# Tuning a nanobody against a Bacteroidota PIN domain

The surface this nanobody covers, on a PIN domain-containing protein from Bacteroidota, is mostly helical, with exposed phenylalanine, leucine and methionine side chains among polar and charged ones. All structures and binding effects here come from computation, not from bench measurements.

Target: MNHYFLDTNILVDFLANREPFGKFAMQILNKSLQKEWILWTSDNSILTSYYILSKEIGGSESRSKISRIIKFLEIQPTIKDHIQQALASDFKDLEDGVQHFCAASIEGIQGIITRNKKEFGLSQIPVFEPWELI

Starting nanobody: QVQLQESGGGLVQPGGSLRLSCAASGFTSNDFIMSWVRQAPGEGREWVSSIVTITDSRYYADSVKGRFTIARDNVKNTLYLLMDSLKSDDTAVYYCARLDEDSREVSWGQGTQVTVSS

Backbone model:
């Protein structure tokens, strides 16, 4: 069973149907829907996705879409240790650092899926663009 | 359990057109993703097109974009694939698939043969 962590942008690509990325995000999520993969994200990533999506399609629709998709995701809570590791690291974007350390704390995690592979250059776990896995 | 039956396949010449249908029968499903997938002789299954119900979005593989159109008739509970400008590379058995949101089970049809030959 493959376990991957979704960067916020993958979730937003799917829910906002962002071209040309939406089809890859759909195919990634479909692996979880078919119980082939276990997909993870963080509590912070869900809230960021809601914030971004609300600006595009409004808060009510965003809440509805997230409620439908969240049952296909595992959520790793962000804890103090993840934040401390990110603050002590060389990650330039603190949020990316927190996502990385949150992802790295998941037992059996095989990598992070993101459109921003270079932003995770310091990652200690594998990093994939969506189209590398589909 | 939902049962899916494809139809509309056949032999056509390059440049021709076909319309595939996938009729669903049995109990109502809460579809999340509805797809067409094809398999050419000696090859694995290749994703062709999907409708995602939550976003009302339609997606196409690069190899078919601009030539194929996916559509759904909710009254007839039927999924369609309109295929235009057919090429020999489109020769395959075409399967429809429907993913139920609640059970997370995928239902597959038995397939319909499309052959594009001069």

Numbering runs sequentially along each chain rather than following an antibody scheme. Each mutant is made from the best design so far and compared with it.

## Ser103→Phe

Ser103, in the binder's CDR3, makes a backbone hydrogen bond to target Lys35. Binding-wise, the mutant is predicted to be badly impaired, and it is dropped. No reliable pose emerges, so a bulky ring upsetting the loop is only a guess.

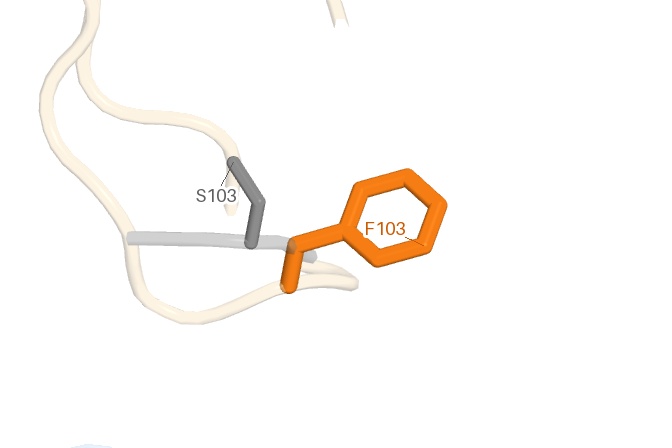
Ser103→Phe, with the old side chain gray and the new one orange; target residues, blue in other close-ups, are too distant to be drawn. These views use one predicted model apiece and draw its polar contacts as dashes; the text goes by what most predictions agree on, which may be fewer bonds.

## Glu101→Lys

CDR3's Glu101 forms salt bridges with target Arg68 and Lys71 and rests against Phe72. With lysine in place, the binder is predicted to fall far short of the best design so far, so glutamate stays. The complex cannot be modelled convincingly, probably because a positive charge now faces positive partners.

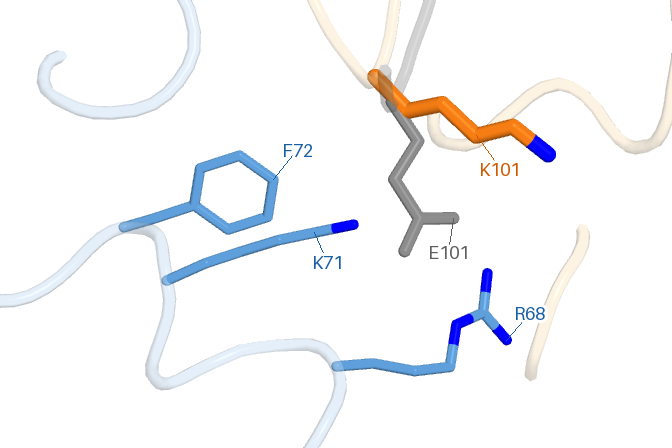
Glu101→Lys laid onto the earlier pose, with target Arg68, Lys71 and Phe72.

## Ile54→Asn

Ile54, in CDR2, lies against target Phe14, Lys65 and Arg68. The mutant shows sharply reduced computed binding and is discarded. It finds no dependable placement. A small polar amide is likely a poor partner for an aromatic ring and the hydrocarbon stems of lysine and arginine.

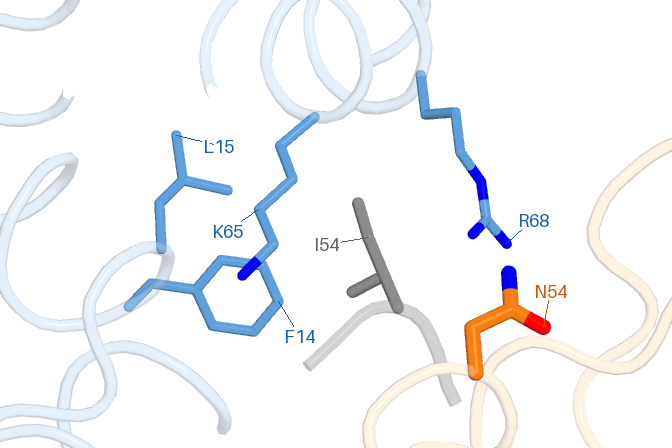
Ile54→Asn laid onto the earlier pose, with target Phe14, Leu15, Lys65 and Arg68.

## Phe32→Leu

CDR1's Phe32 sits among target Phe14, Leu33 and Phe72. The change is predicted to leave binding about the same, so phenylalanine remains. Leucine still reaches target Leu33 and Phe72, which apparently suffices, though both it and binder Ile54 lose Phe14.

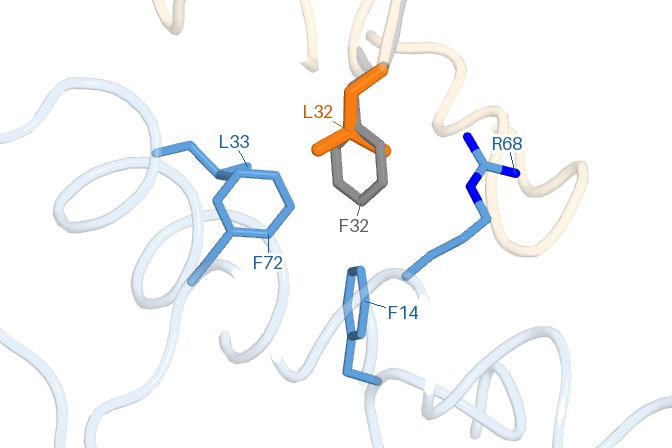
Phe32→Leu with target Phe14, Leu33, Arg68 and Phe72.

## Ser57→Asn

Ser57, in CDR2, touches target Asn17 and hydrogen-bonds to it. Here is the call: predicted binding is flat, and the change is not kept. Asparagine makes the same kinds of contact, which probably explains the tie, despite some extra packing elsewhere.

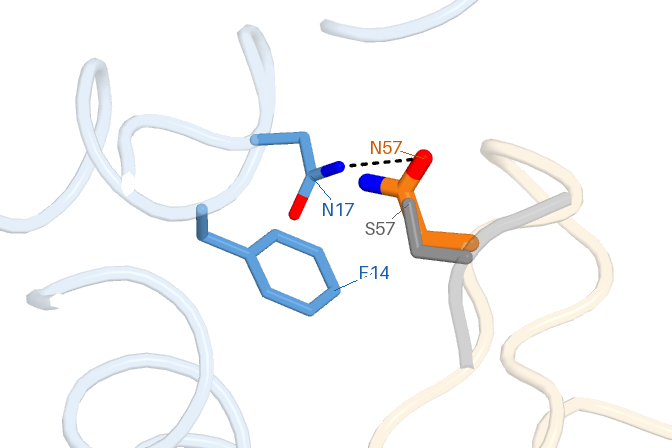
Ser57→Asn with target Phe14 and Asn17.

## Tyr59→Trp

CDR2's Tyr59 hydrogen-bonds to target Asn17 and covers Gly22, Lys23 and Met26. In modelled binding, this mutant is improved, and it becomes the best design so far.

Tryptophan gives up the hydrogen bond but extends its packing to target Asn17 and Glu19, while binder Thr55 picks up hydrogen bonds to Asn17. The broader ring plausibly suits the open helix surface at Gly22, where no side chain gets in the way.

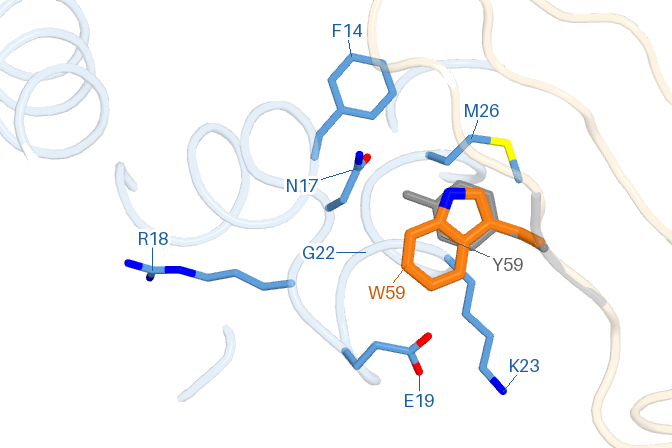
Tyr59→Trp with target residues including Asn17, Glu19, Gly22, Lys23 and Met26.

## Ile54→Lys

Binder Ile54 still contacts target Phe14, Lys65 and Arg68. With lysine there, the binder is expected to underperform by a wide margin, and the change is rejected. No credible pose results. Charge repulsion is a likely cause, and together with the asparagine result this suggests a preference for nonpolar side chains.

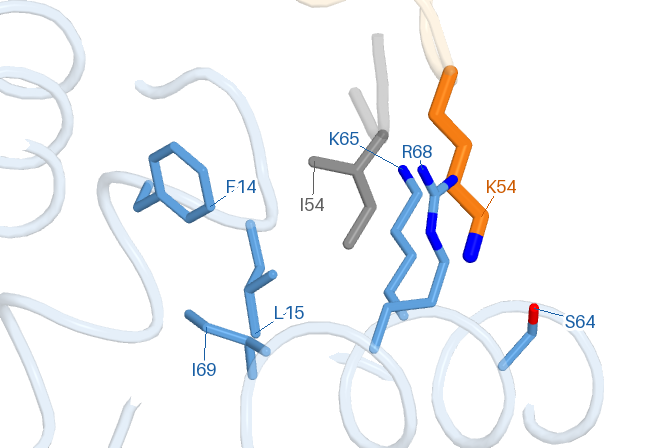
Ile54→Lys laid onto the earlier pose, near target Phe14, Lys65, Arg68 and Ile69.

## Ser57→Gly

Binder Ser57 retains its hydrogen bond to target Asn17. The glycine mutant shows greatly improved predicted binding and is carried forward.

Glycine only grazes Asn17. Elsewhere, binder Leu99 gains target Gln34 and binder Arg104 bonds to the backbone of target Leu33, while binder Trp47 loses Gln27 and Ile54 loses the target's Phe14 and Lys65. These contacts don't explain so large a gain. Glycine may let CDR2 adopt a backbone shape that is awkward for serine or asparagine.

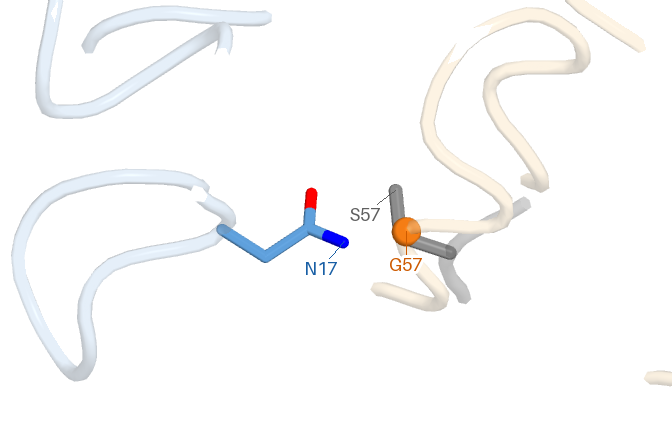
Ser57→Gly with target Asn17.

## Ile33→Leu and Ile54→Phe

At this point CDR1's Ile33 touches target Asn30 and Leu33, and CDR2's Ile54 touches only target Arg68. The pair is predicted to give a better binder, and both changes are kept.

Binder Leu33 meets target Met26, while Phe54 spans target Phe14, Lys65, Arg68 and Ile69. Binder Phe32 also gains target Leu29 and Ile69, and binder Asp102 forms a salt bridge with Lys71. Fuller hydrophobic packing is the likely reason, though this mutant cannot divide the credit.

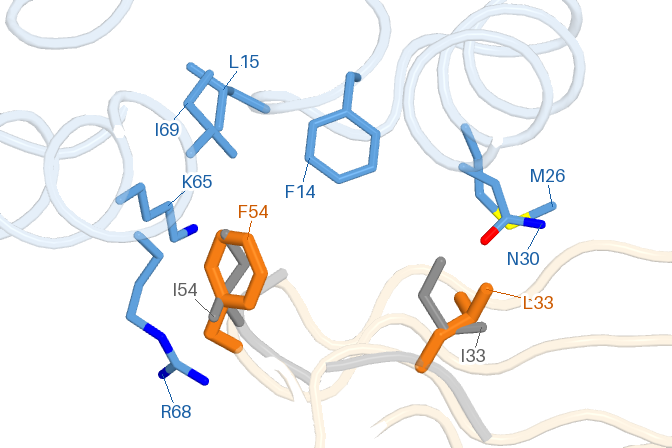
Ile33→Leu and Ile54→Phe near target Phe14, Met26, Asn30, Lys65, Arg68 and Ile69.

## Ser103→Gly

Binder Ser103 now only brushes target Lys35. The call is that computed binding is far down, so serine stays. Glycine makes no lasting target contact, but so little is lost that contacts cannot account for the drop. Since phenylalanine also fares badly, serine may help hold CDR3 in shape.

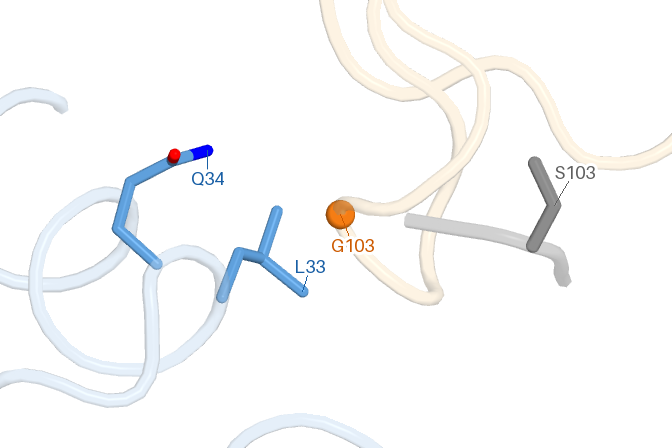
Ser103→Gly, with the old binder laid onto the new pose, beside target Leu33 and Gln34.

## Ser50→Phe

CDR2's Ser50 lies against target Met26. Binding-wise, the mutant is predicted to be impaired, and it is set aside. Phenylalanine touches Met26 too, but binder Trp47 and Trp59 both lose that residue. The ring seems to crowd out its neighbors.

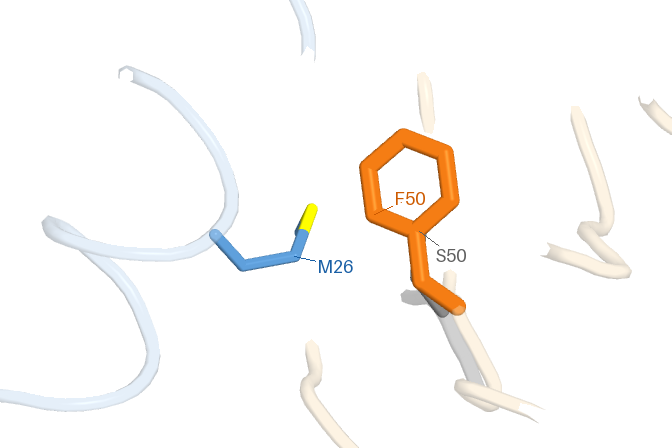
Ser50→Phe with target Met26.

## Leu33→Ile and Trp59→Tyr

Binder Leu33 contacts target Met26, and Trp59 covers target Asn17, Glu19, Gly22, Lys23 and Met26. With both starting residues back, the binder is predicted to underperform the best design so far, and neither is retained.

Isoleucine touches target Met26 and Asn30. Tyrosine recovers its hydrogen bond to Asn17 but covers less surface, and binder Phe32 loses target Ile69. The result fits tryptophan's earlier advantage, although position 33 may contribute.

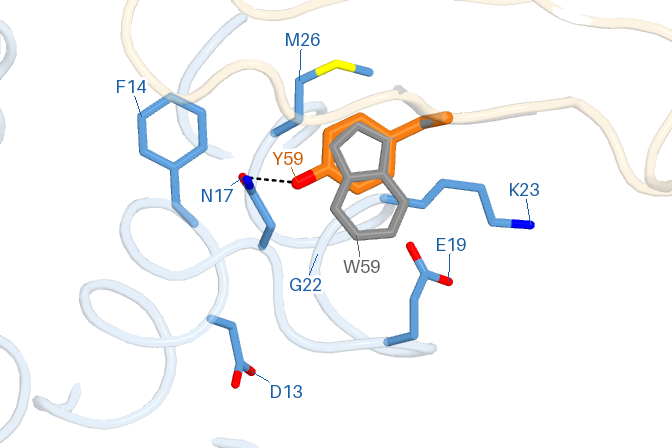
Trp59→Tyr near target Asn17, Glu19, Gly22, Lys23 and Met26.

## Phe54→Ile and Trp59→Tyr

Binder Phe54 contacts target Phe14, Lys65, Arg68 and Ile69, while Trp59 covers the patch around target Gly22. This mutant shows much weaker modelled binding and is dropped.

Isoleucine keeps only Phe14 and Arg68, tyrosine behaves as before, and new hydrogen bonds from binder Thr53 and Arg104 apparently don't compensate. Both double reversions share Tyr59, so the steeper fall here suggests that Phe54 matters more than binder Leu33.

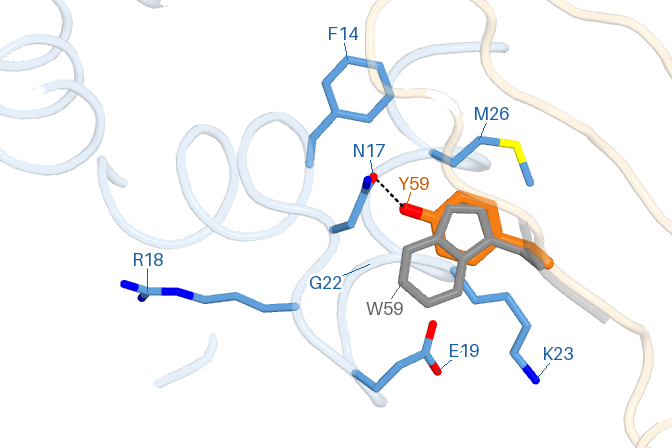
Trp59→Tyr with target residues including Phe14, Asn17, Arg18, Gly22 and Met26.

## Arg104→Gly

CDR3's Arg104 hydrogen-bonds to the backbone of target Ser32 and Leu33 and leans on Lys35 and Phe72. The change is predicted to make a poorer binder, so arginine remains. Glycine merely skims target Leu33 and Gln34, and binder Phe32 loses target Leu29. Arginine's long side chain probably fastens the loop to the end of that helix.

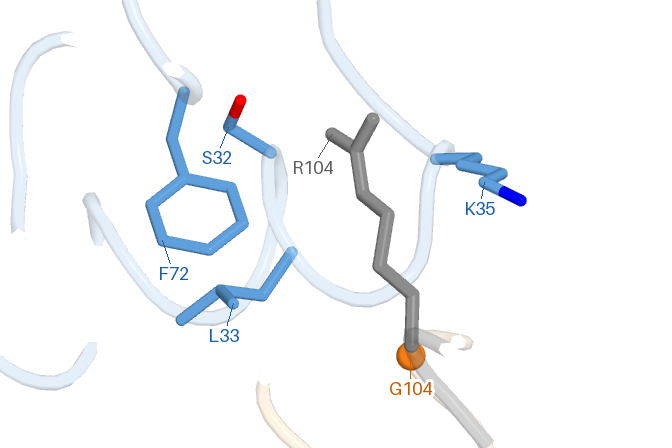
Arg104→Gly with target Ser32, Leu33, Lys35 and Phe72.

## Glu101→Val

Binder Glu101 still pairs with target Arg68 and Lys71 and touches Phe72. Here predicted binding is steeply down, and glutamate stays. Valine keeps only Phe72, while binder Phe32 and Phe54 both lose target Ile69. With neutral and positive replacements both faring badly, the negative charge itself appears important.

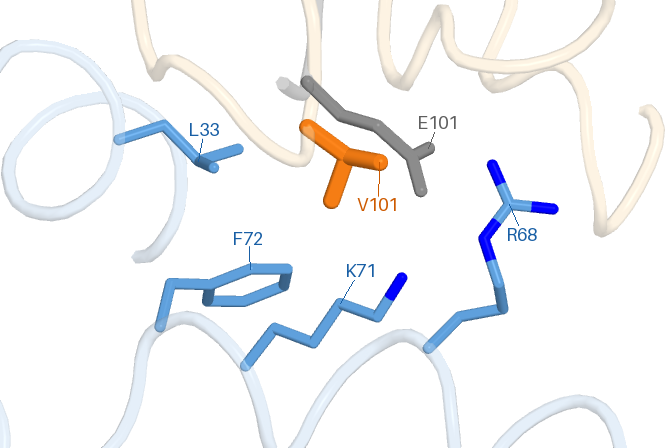
Glu101→Val with target Leu33, Arg68, Lys71 and Phe72.

## Leu99→Met

CDR3's Leu99 rests on target Leu33 and Gln34. Binding-wise, the mutant is computed to be essentially unchanged, so leucine is kept. Methionine holds only target Leu33, suggesting that either nonpolar side chain supplies the contact that counts.

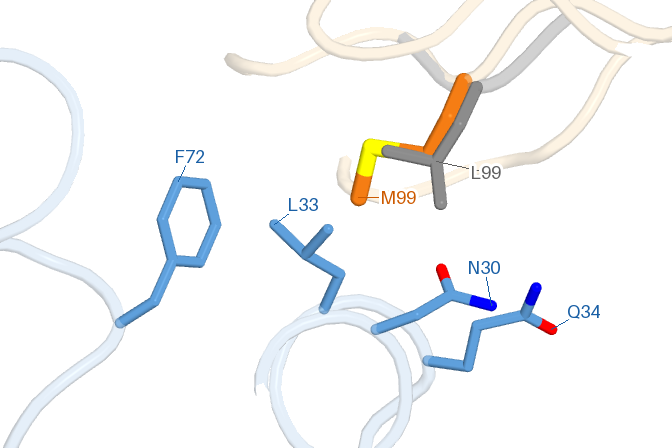
Leu99→Met with target Asn30, Leu33, Gln34 and Phe72.

## The resulting design

The overall best carries Ile33→Leu, Ile54→Phe, Ser57→Gly and Tyr59→Trp. It is predicted to bind far better than the starting nanobody, with a confidently modelled interface.

Final sequence: QVQLQESGGGLVQPGGSLRLSCAASGFTSNDFLMSWVRQAPGEGREWVSSIVTFTDGRWYADSVKGRFTIARDNVKNTLYLLMDSLKSDDTAVYYCARLDEDSREVSWGQGTQVTVSS

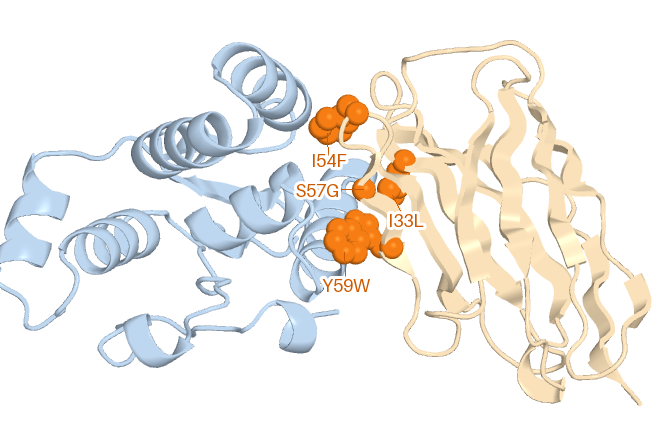
The whole final complex, with the target pale blue, the binder pale orange and the changed side chains as orange spheres.

## What this target wants

The predictions favor a hydrophobic center, with binder Phe54 and Phe32 against target Phe14 and Ile69, and Trp59 over target Gly22 and Met26. Leucine is tolerated at binder position 32, at least in the starting design, as is methionine at 99. Leucine at binder position 33 fits, though its own contribution is unresolved.

In CDR3, they favor an acidic residue at 101 facing target Arg68 and Lys71, serine at 103, and arginine at 104 to reach the target backbone. In CDR2, they favor glycine at 57 and a small side chain at 50.

By the same predictions, the things to avoid in the binder are polar or positive residues at 54, losing the charge at 101, bulky rings at 50 or 103, and glycine at 103 or 104.